Side-chain replacements in a nanobody against a bacterial JAB domain protein

The target was a bacterial JAB domain-containing protein, of which the sequence used here may be a single domain. The site was a surface of helices beside a short strand, with acidic and basic side chains surrounding a small hydrophobic patch.

Target sequence: MSFSIRKTLRRIWSPQHKLACSAVLWQELVKDLRARSAGVRESGAFLMGLCEGDVRTIHSYVLYDDLDPKALESGYVHIDGRRMGRLWEICREQKLSVIADIHTHPGEYGQSDTDRKNPMVAVKGHIGLILPDFAARKFSRTNMGIYVYRGSHEWETVGEARNPGFFYIGL

Starting nanobody (VHH), 113 residues: EVQLVESGGGVVQPGGSLRLSCVASRINFDLSFMAWYRQTPGNQRDWLATINIDGGGAYADSVKGRFTVSRDNAKNTVYLQMNSLRPEDTALYYCRDRIRNYWGQGTLVTVSS

Here is the predicted structure of the unmutated complex.
């Protein structure tokens, strides 16, 4: 009966998660996504951060339409390859990596066939997030889609229903 | 640390114009997305415009066609040209470094008849 008090306290306050974001940054991101969607179009962002072990911590983001002004015009997200080069320059300067992406849906947060076939970053283990209602729904970690790319257009659904505590939002 | 200083606010009549400036220091301005927001009392800050690294602008629907964002990288400065001003444009105007998440202290614009 010897539990590590340090391990126990970490599990209570910071569950074993794979993705993390501060509450302040998350609120700013959701607010920006809602403003860009404006209730009429999908919007999205690359999430930049650091990996420590198997935990990714979001430190910053680049909105798709800030990177490429035409990104949101076609009814689904498309970004010019030259604009991606700018993103890599920003990552190098900030000493961050793209660790996830996020986009909004008009309605629910299920991954569409288009989403599955068109990963923003086609690397195994990449994380995709989806917010419902053009990011206007009151946020809850149970009301979002979280997906992990497994290659060959295959994705693993994660999140509170299947992997409680996968995404931690906190101070 | 990053410092952002807005200027150019003032009192103007409806239909008038103002040009706001935001001077940034201690950042690689060439790799920055600079944005303008405004805030009325009791409300959250509303996004207005962003200028990307290549000088392209994105605008909120409420200001499209009236406001223009631009940048001068040699001066580490972003501008907001505001035309056809209306009383509802009265607000405290902020610039923001989107990547580093810094805000200026704001400059007041009052549009009054």
């Amino acid at each position: 009966m010897s539990f590590s008090i340090r391990k126990t306290l970490r599990r209570i306050w910071s569950p074993q998660h794979k993705l993390a974001c501060s509450a302040v940054l998350w609120q700013e991101l959701v607010k920006d996504l809602r403003a860009r969607s404006a209730g009429v179009r999908e919007s999205g962002a690359f999430l930049m951060g650091l990996c420590e072990g198997d935990v990714r911590t979001i430190h910053s983001y680049v909105l798709y339409d800030d990177l490429d002004p035409k990104a949101l015009e076609s009814g689904y997200v498309h970004i010019d390859g030259r604009r991606m080069g700018r993103l890599w320059e920003i990552c190098r300067e900030q000493k961050l990596s793209v660790i996830a992406d996020i986009h909004t849906h008009p309605g629910e947060y299920g991954q569409s066939d288009t989403d599955r076939k068109n990963p923003m970053v086609a690397v195994k283990g990449h994380i995709g997030l989806i917010l419902p209602d053009f990011a206007a729904r009151k946020f809850s970690r149970t009301n979002m889609g979280i997906y992990v790319y497994r290659g060959s257009h295959e994705w693993e659904t994660v999140g509170e229903a299947r992997n409680p505590g996968f995404f931690y939002i906190g101070l | 640390e990053v410092q952002l200083v807005e200027s150019g606010g003032g009192v103007v009549q409806p239909g008038g114009s103002l040009r706001l400036s935001c001077v940034a220091s201690r950042i690689n301005f060439d790799l920055s997305f600079m944005a303008w927001y405004r805030q009325t009392p009791g409300n959250q800050r509303d996004w207005l415009a962003t200028i990307n690294i290549d000088g392209g602008g994105a605008y909120a629907d409420s200001v499209k066609g009236r406001f223009t964002v631009s940048r001068d990288n040699a001066k580490n400065t972003v501008y907001l040209q505001m035309n056809s001003l209306r009383p509802e444009d009265t607000a405290l105007y902020y610039c923001r470094d989107r990547i580093r998440n810094y805000w200026g202290q704001g400059t007041l614009v009052t549009v009054s008849s």

All structures and outcomes here were computed, so experiments might show different effects on binding. Residues are numbered sequentially along each chain, without an antibody numbering scheme.

In the starting model, the binder's Phe33 in CDR1 lay against target Val62, Asp66, Leu67 and Ile90. CDR2 faced target Arg83 and Arg86, while CDR3 met the strand at target Ser60 and Tyr61 and reached the target's acidic Glu28, Asp32 and Glu93. The framework also took part, with binder Trp47 against target Arg36 and binder Asp61 paired with target Arg41. In each round, a script made replacements in the current lead, meaning the best binder so far, and the variant was compared with that lead.

1. The first round combined Asp54→Phe and Ala58→Ser in CDR2 with Arg98→Lys in CDR3. The aspartate had formed salt bridges with target Arg83 and Arg86, the alanine had grazed target Asp65, and the arginine had rested on target Tyr61 and hydrogen-bonded to its backbone. The variant scored below the starting design. The new phenylalanine lay against the same arginines, the serine bonded to the backbone of target Asp65, and the lysine paired with target Asp32 and Asp66 but sat near target Arg36. Lost charge pairing in CDR2 and repulsion at the lysine may both have contributed.

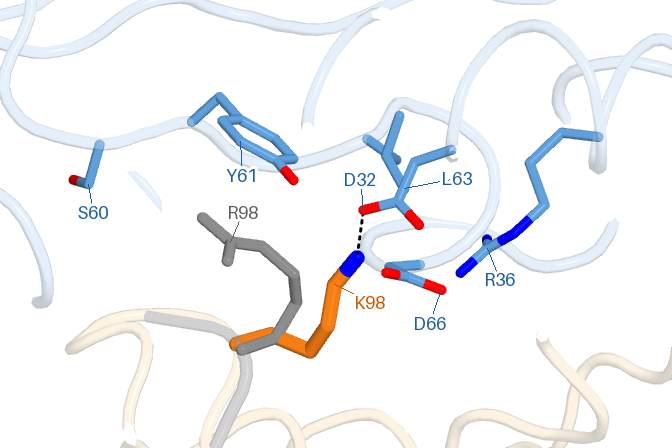
Arg98→Lys near target Asp32, Arg36, Tyr61 and Asp66, with the old side chain in gray, the new one in orange and target residues in blue. Here and below, any dashes link polar atoms that lie close in one sampled model; the description keeps to bonds found in a majority of the models.

2. Asp54→Phe and Arg98→Lys were tried again, now with Asn101→Gln in CDR3, where the asparagine had hydrogen-bonded to target Glu28. The set was predicted to be neutral, and the lead was unchanged. The phenylalanine touched target Leu67 and Arg83, the lysine engaged target Asp32 and Tyr61, and the glutamine made only glancing contacts. The lysine avoided target Arg36 this time, which might explain the difference from round 1, although binder positions 58 and 101 also differed.

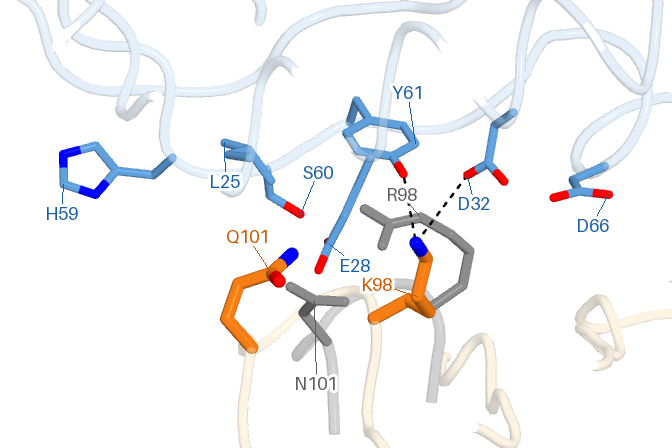
Arg98→Lys and Asn101→Gln with target Glu28, Asp32, Ser60 and Tyr61.

3. Asn28→Thr in CDR1 came with Ile99→Thr in CDR3. The asparagine had touched and hydrogen-bonded to target Glu93, while the isoleucine had nestled against target Ile90 and Gln94 and made a backbone hydrogen bond with target Ser60. The calculation disfavored the pair. Binder Thr28 kept the bond to target Glu93, and binder Thr99 still reached target Ile90, but its backbone bond switched to target Gln94. A smaller, more polar residue probably anchored CDR3 less well.

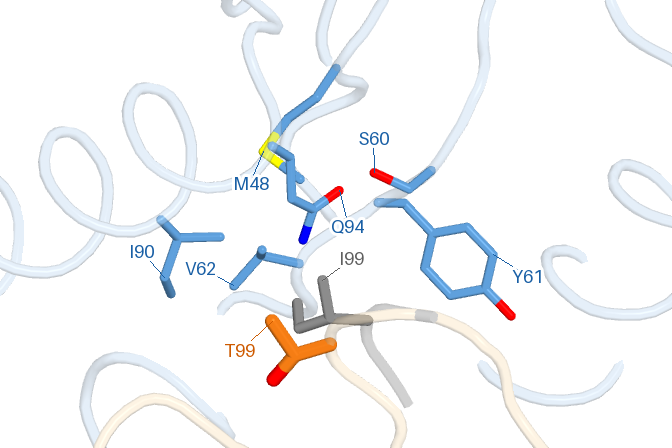
Ile99→Thr among target Ser60, Val62, Ile90 and Gln94.

4. Ile99→Phe alone changed the same residue, seated between target Ser60, Ile90 and Gln94. The predicted effect was negative. The ring kept the isoleucine's packing partners and also reached target Met48 and Val62, yet the backbone bond with target Ser60 disappeared. Its bulk may have pushed the loop off the strand, costing more than the added hydrophobic contact returned.

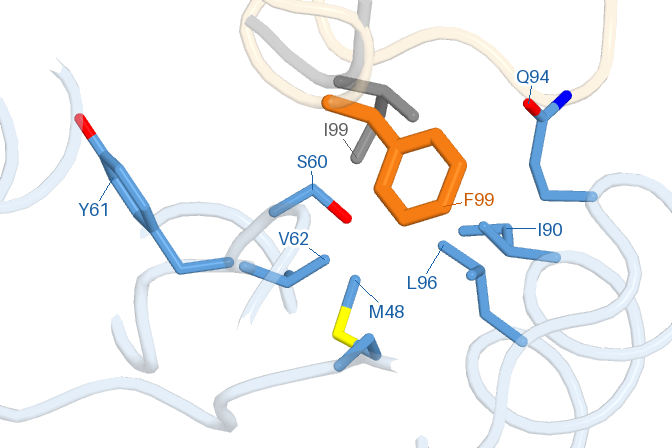
Ile99→Phe with target Met48, Ser60, Val62, Ile90 and Gln94.

5. Next came Phe33→Tyr, on the patch around target Val62 and Leu67, and Ile99→Leu, beside target Ile90 and Gln94. Together they were predicted to be deleterious. The tyrosine kept the phenylalanine's contacts, and the leucine retained the bond with target Ser60 but no longer touched target Gln94. Binder Asn28 and Arg45 also lost their bonds to target Glu93 and Lys31, respectively. Even these conservative changes seemed to shift the fit, though neither could be blamed individually.

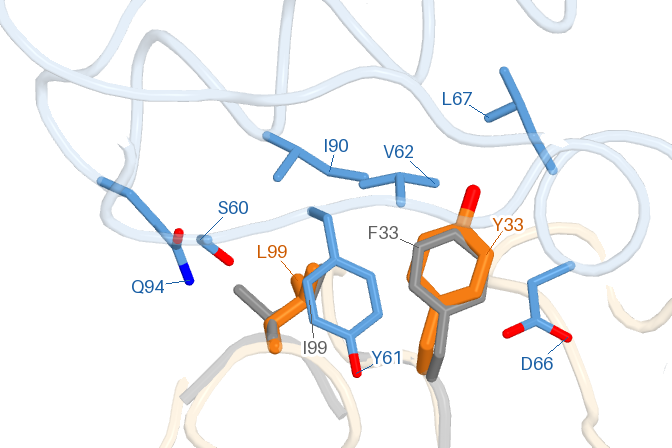
Ile99→Leu and Phe33→Tyr with target Ser60, Val62, Leu67, Ile90 and Gln94.

6. Arg100→Gln replaced a CDR3 residue that had formed a salt bridge with target Glu93. The variant scored level with the current lead and was not kept. The glutamine leaned on target Gln94 instead. Either that contact compensated or the salt bridge was worth little, as is common for ion pairs exposed to water.

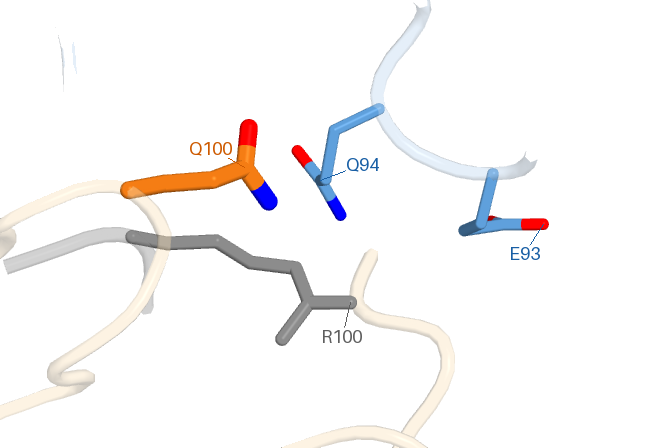
Arg100→Gln beside target Glu93 and Gln94.

7. Thr50→Val and Asn52→Gln in CDR2 accompanied Ile99→Lys. The threonine had hydrogen-bonded to target Arg36 and touched target Asp66, the asparagine had lain loosely near target Asp66 and Leu67, and the isoleucine had sat against target Ile90. The calculation strongly disfavored this variant. It could not be placed reliably on the target, so there were no new contacts to interpret. Removing a bonding hydroxyl and bringing a charge to a hydrophobic spot were both plausible causes.

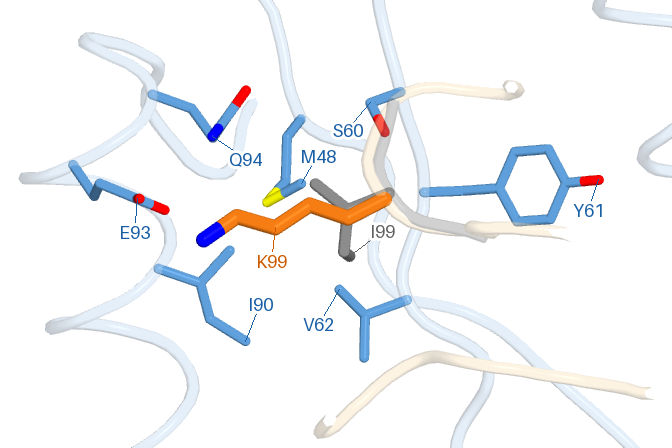
Ile99→Lys, with the variant superimposed on the earlier design's pose, near target Val62, Ile90, Glu93 and Gln94.

8. This round paired Asp30→Arg in CDR1 with Ala58→Thr. The aspartate had no consistent partner on the target, and the alanine had only brushed target Asp65. The predicted effect was positive, and the variant became the current lead. The arginine formed a salt bridge with target Glu89, while the threonine remained in faint contact with target Asp65 and Pro69. Reversing a charge beside an acidic stretch of helix seemed the likelier source of the gain, but the replacements were not tested separately.

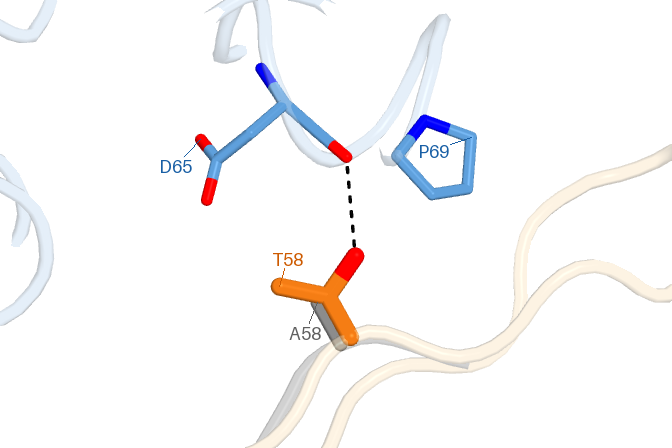
Ala58→Thr near target Asp65 and Pro69.

9. Asp54→Tyr and Thr58→Ser altered the aspartate paired with target Arg83 and Arg86 and the threonine that skimmed target Asp65 and Pro69. The variant scored far below the current lead. No dependable binding arrangement emerged. Losing the acid opposite the arginines may have mattered, although round 2 had tolerated its removal. Serine at binder position 58 had also featured in the loss in round 1, so it could not be excluded as a cause.

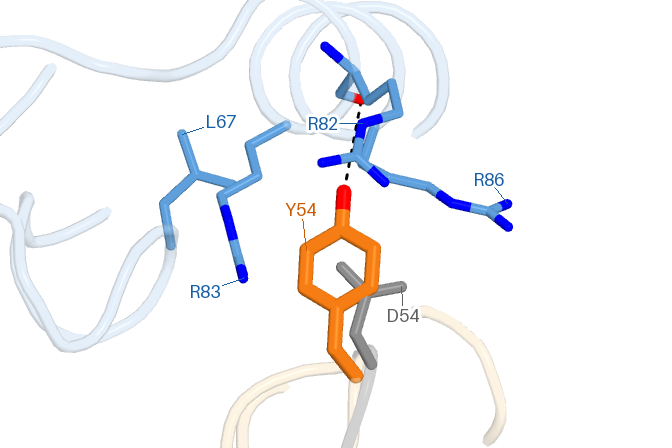
Asp54→Tyr with target Leu67, Arg82, Arg83 and Arg86.

10. Arg30→Asp was combined with Gly56→Ser and Gly57→Ser in CDR2. The arginine had paired with target Glu89, and both glycines had lain just within reach of target Pro69. The predicted effect was strongly negative. Binder Ser56 gained a hydrogen bond to target Arg83, but the bridge to target Glu89 vanished, as did that between binder Asp54 and target Arg86. Binder Ile53 also left target Ile90. This fitted a useful role for binder Arg30, though replacing adjacent glycines could also have distorted CDR2.

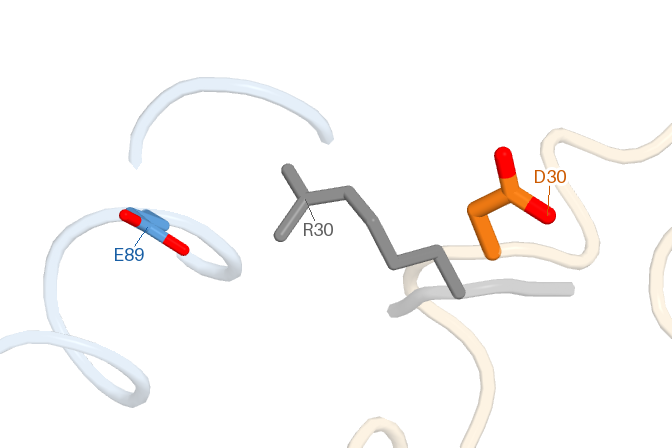
Arg30→Asp opposite target Glu89.

11. Gly56→Leu alone changed one of those glycines at the edge of target Pro69. It was predicted to be beneficial and was carried forward. The leucine settled against the proline, and nearby, binder Asn52 gained a hydrogen bond to the backbone of target Leu67 while binder Asp54 drew against target Arg86. A proline ring offers a nonpolar face, which the longer side chain probably covered as glycine could not.

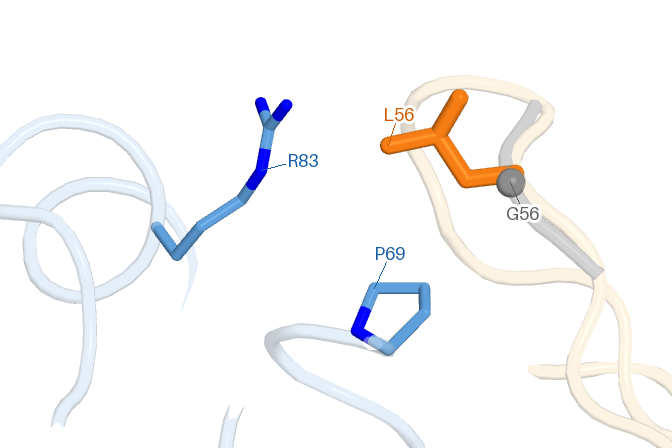
Gly56→Leu beside target Pro69 and Arg83.

12. Ile53→Arg replaced a CDR2 side chain that had lain against target Arg86 and Ile90. The calculation disfavored it by a large margin. The arginine formed salt bridges with target Glu89 and Glu93, but binder Arg30 and Leu31 lost contact with target Glu89, and binder Phe33 came away from target Val62. The new charge apparently took over a partner that was already engaged, while disturbing the hydrophobic center of the interface.

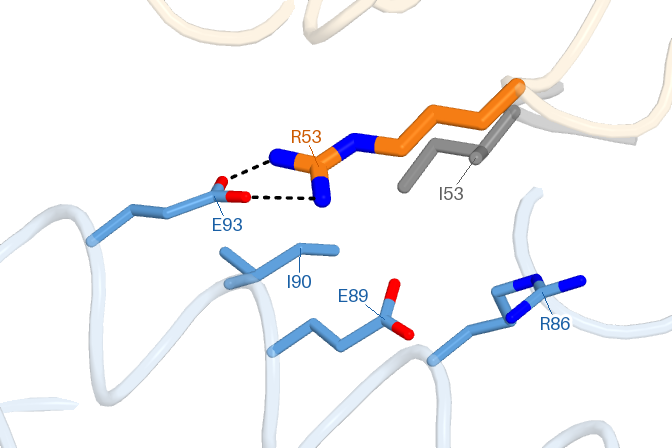
Ile53→Arg among target Arg86, Glu89, Ile90 and Glu93.

13. Asn101→Gly removed the side chain that had hydrogen-bonded to target Glu28. The predicted effect was negligible, so the current lead stood. The glycine made no lasting contact with the target. The asparagine's bond was probably dispensable, perhaps because binder Arg96 already paired with the same glutamate.

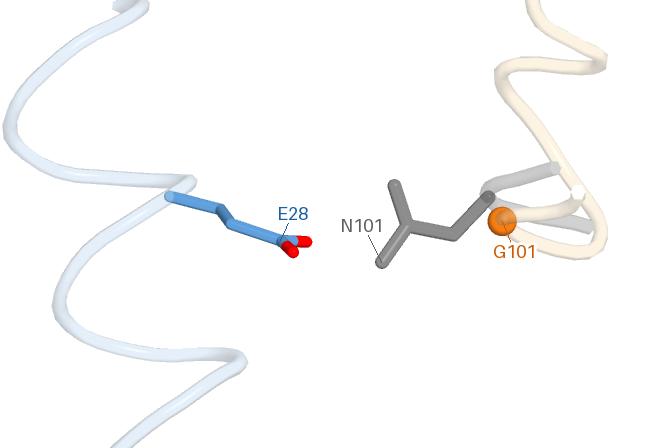
Asn101→Gly near target Glu28.

14. Leu56→Glu, Arg98→Lys and Asn101→Leu changed residues that had contacted target Pro69, Tyr61 and Glu28, respectively. The variant scored above the current lead and replaced it. The glutamate stayed against target Pro69 and added a salt bridge with target Arg83, which binder Asp54 gave up. The lysine hydrogen-bonded to target Tyr61 and took over target Asp32 from binder Arg96, while the new leucine rested on target Ser60. Sharing the target's charges among separate partners may have helped, but no single replacement could be credited.

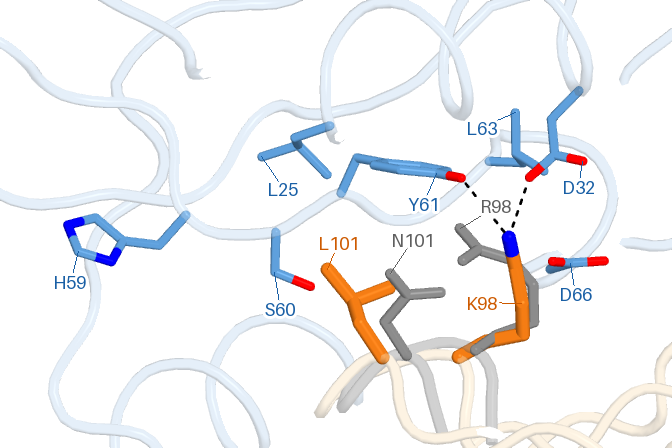
Arg98→Lys and Asn101→Leu with target Leu25, Asp32, Ser60 and Tyr61.

15. Glu56→His changed only the residue that spanned target Pro69 and Arg83. It was predicted to be deleterious. The histidine kept the proline contact but made no salt bridge. Binder Asp54 paired with target Arg83 again, while binder Thr50 lost a hydrogen bond to target Asp66 and binder Thr58 no longer pressed on target Asp65. The comparison suggested that, in this lead, a negative charge added something beyond covering the proline.

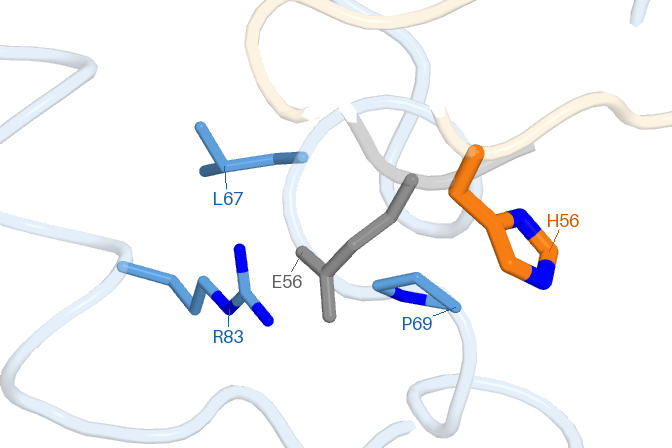
Glu56→His with target Leu67, Pro69 and Arg83.

16. Asn52→Ser came with Ile99→Ser. In the current lead, the asparagine had hydrogen-bonded to the backbone of target Asp66, and the isoleucine had held its original contacts with target Ser60, Ile90 and Gln94. The pair scored far below the lead. Both serines were left with only marginal contact, and binder Lys98 lost its bond to target Tyr61 and approached target Arg36. Shortening both side chains probably loosened CDR2 and CDR3 together.

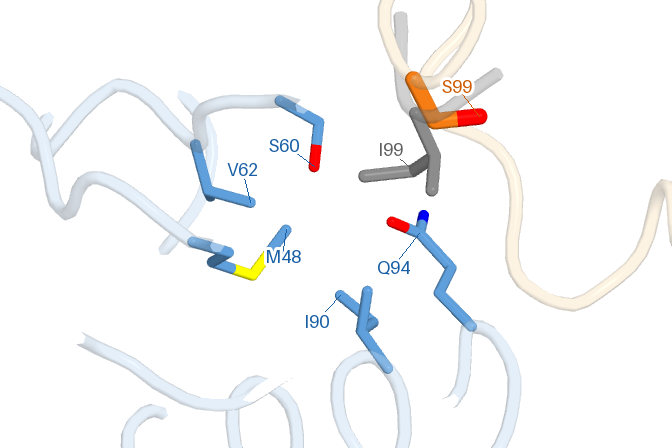
Ile99→Ser among target Ser60, Val62, Ile90 and Gln94.

The best design overall was the lead from round 14, which the calculation favored far above the start. It carried Asp30→Arg, Gly56→Glu, Ala58→Thr, Arg98→Lys and Asn101→Leu.

Final sequence: EVQLVESGGGVVQPGGSLRLSCVASRINFRLSFMAWYRQTPGNQRDWLATINIDGEGTYADSVKGRFTVSRDNAKNTVYLQMNSLRPEDTALYYCRDKIRLYWGQGTLVTVSS

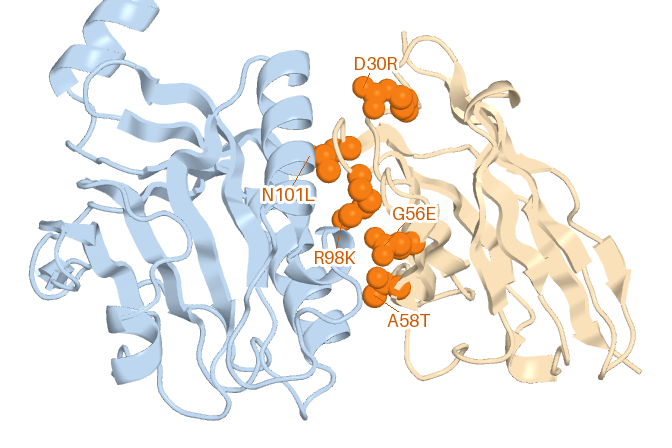
The final complex, with the target in pale blue, the binder in pale orange and the side chains that differ from the start as orange spheres.

Taken together, the predictions favored a closely fitted hydrophobic center, with binder Phe33 on target Val62, Leu67 and Ile90, flanked by binder Ile53 and Ile99. No alternative to binder Ile99 reproduced both its packing and its backbone bond with target Ser60. Every variant that changed it was disfavored, although only phenylalanine was tested alone.

Around that center, the predictions favored complementary charges: binder Arg30 facing target Glu89, binder Asp54 and Glu56 facing target Arg86 and Arg83, and basic residues at binder positions 96 and 98 facing target Glu28 and Asp32. Binder position 56 was best served by an acid long enough to lie on target Pro69 as well. The favored design also used binder Thr50, Asn52 and Thr58 for hydrogen bonds around target Asp65 and Asp66, whereas binder positions 100 and 101 tolerated the changes tried.

The predictions argued against small polar, charged or bulkier residues at binder position 99, against an arginine at binder position 53, and, more tentatively, against letting binder Lys98 approach target Arg36. An added salt bridge or broader contact was not favored when it came at the expense of the central fit.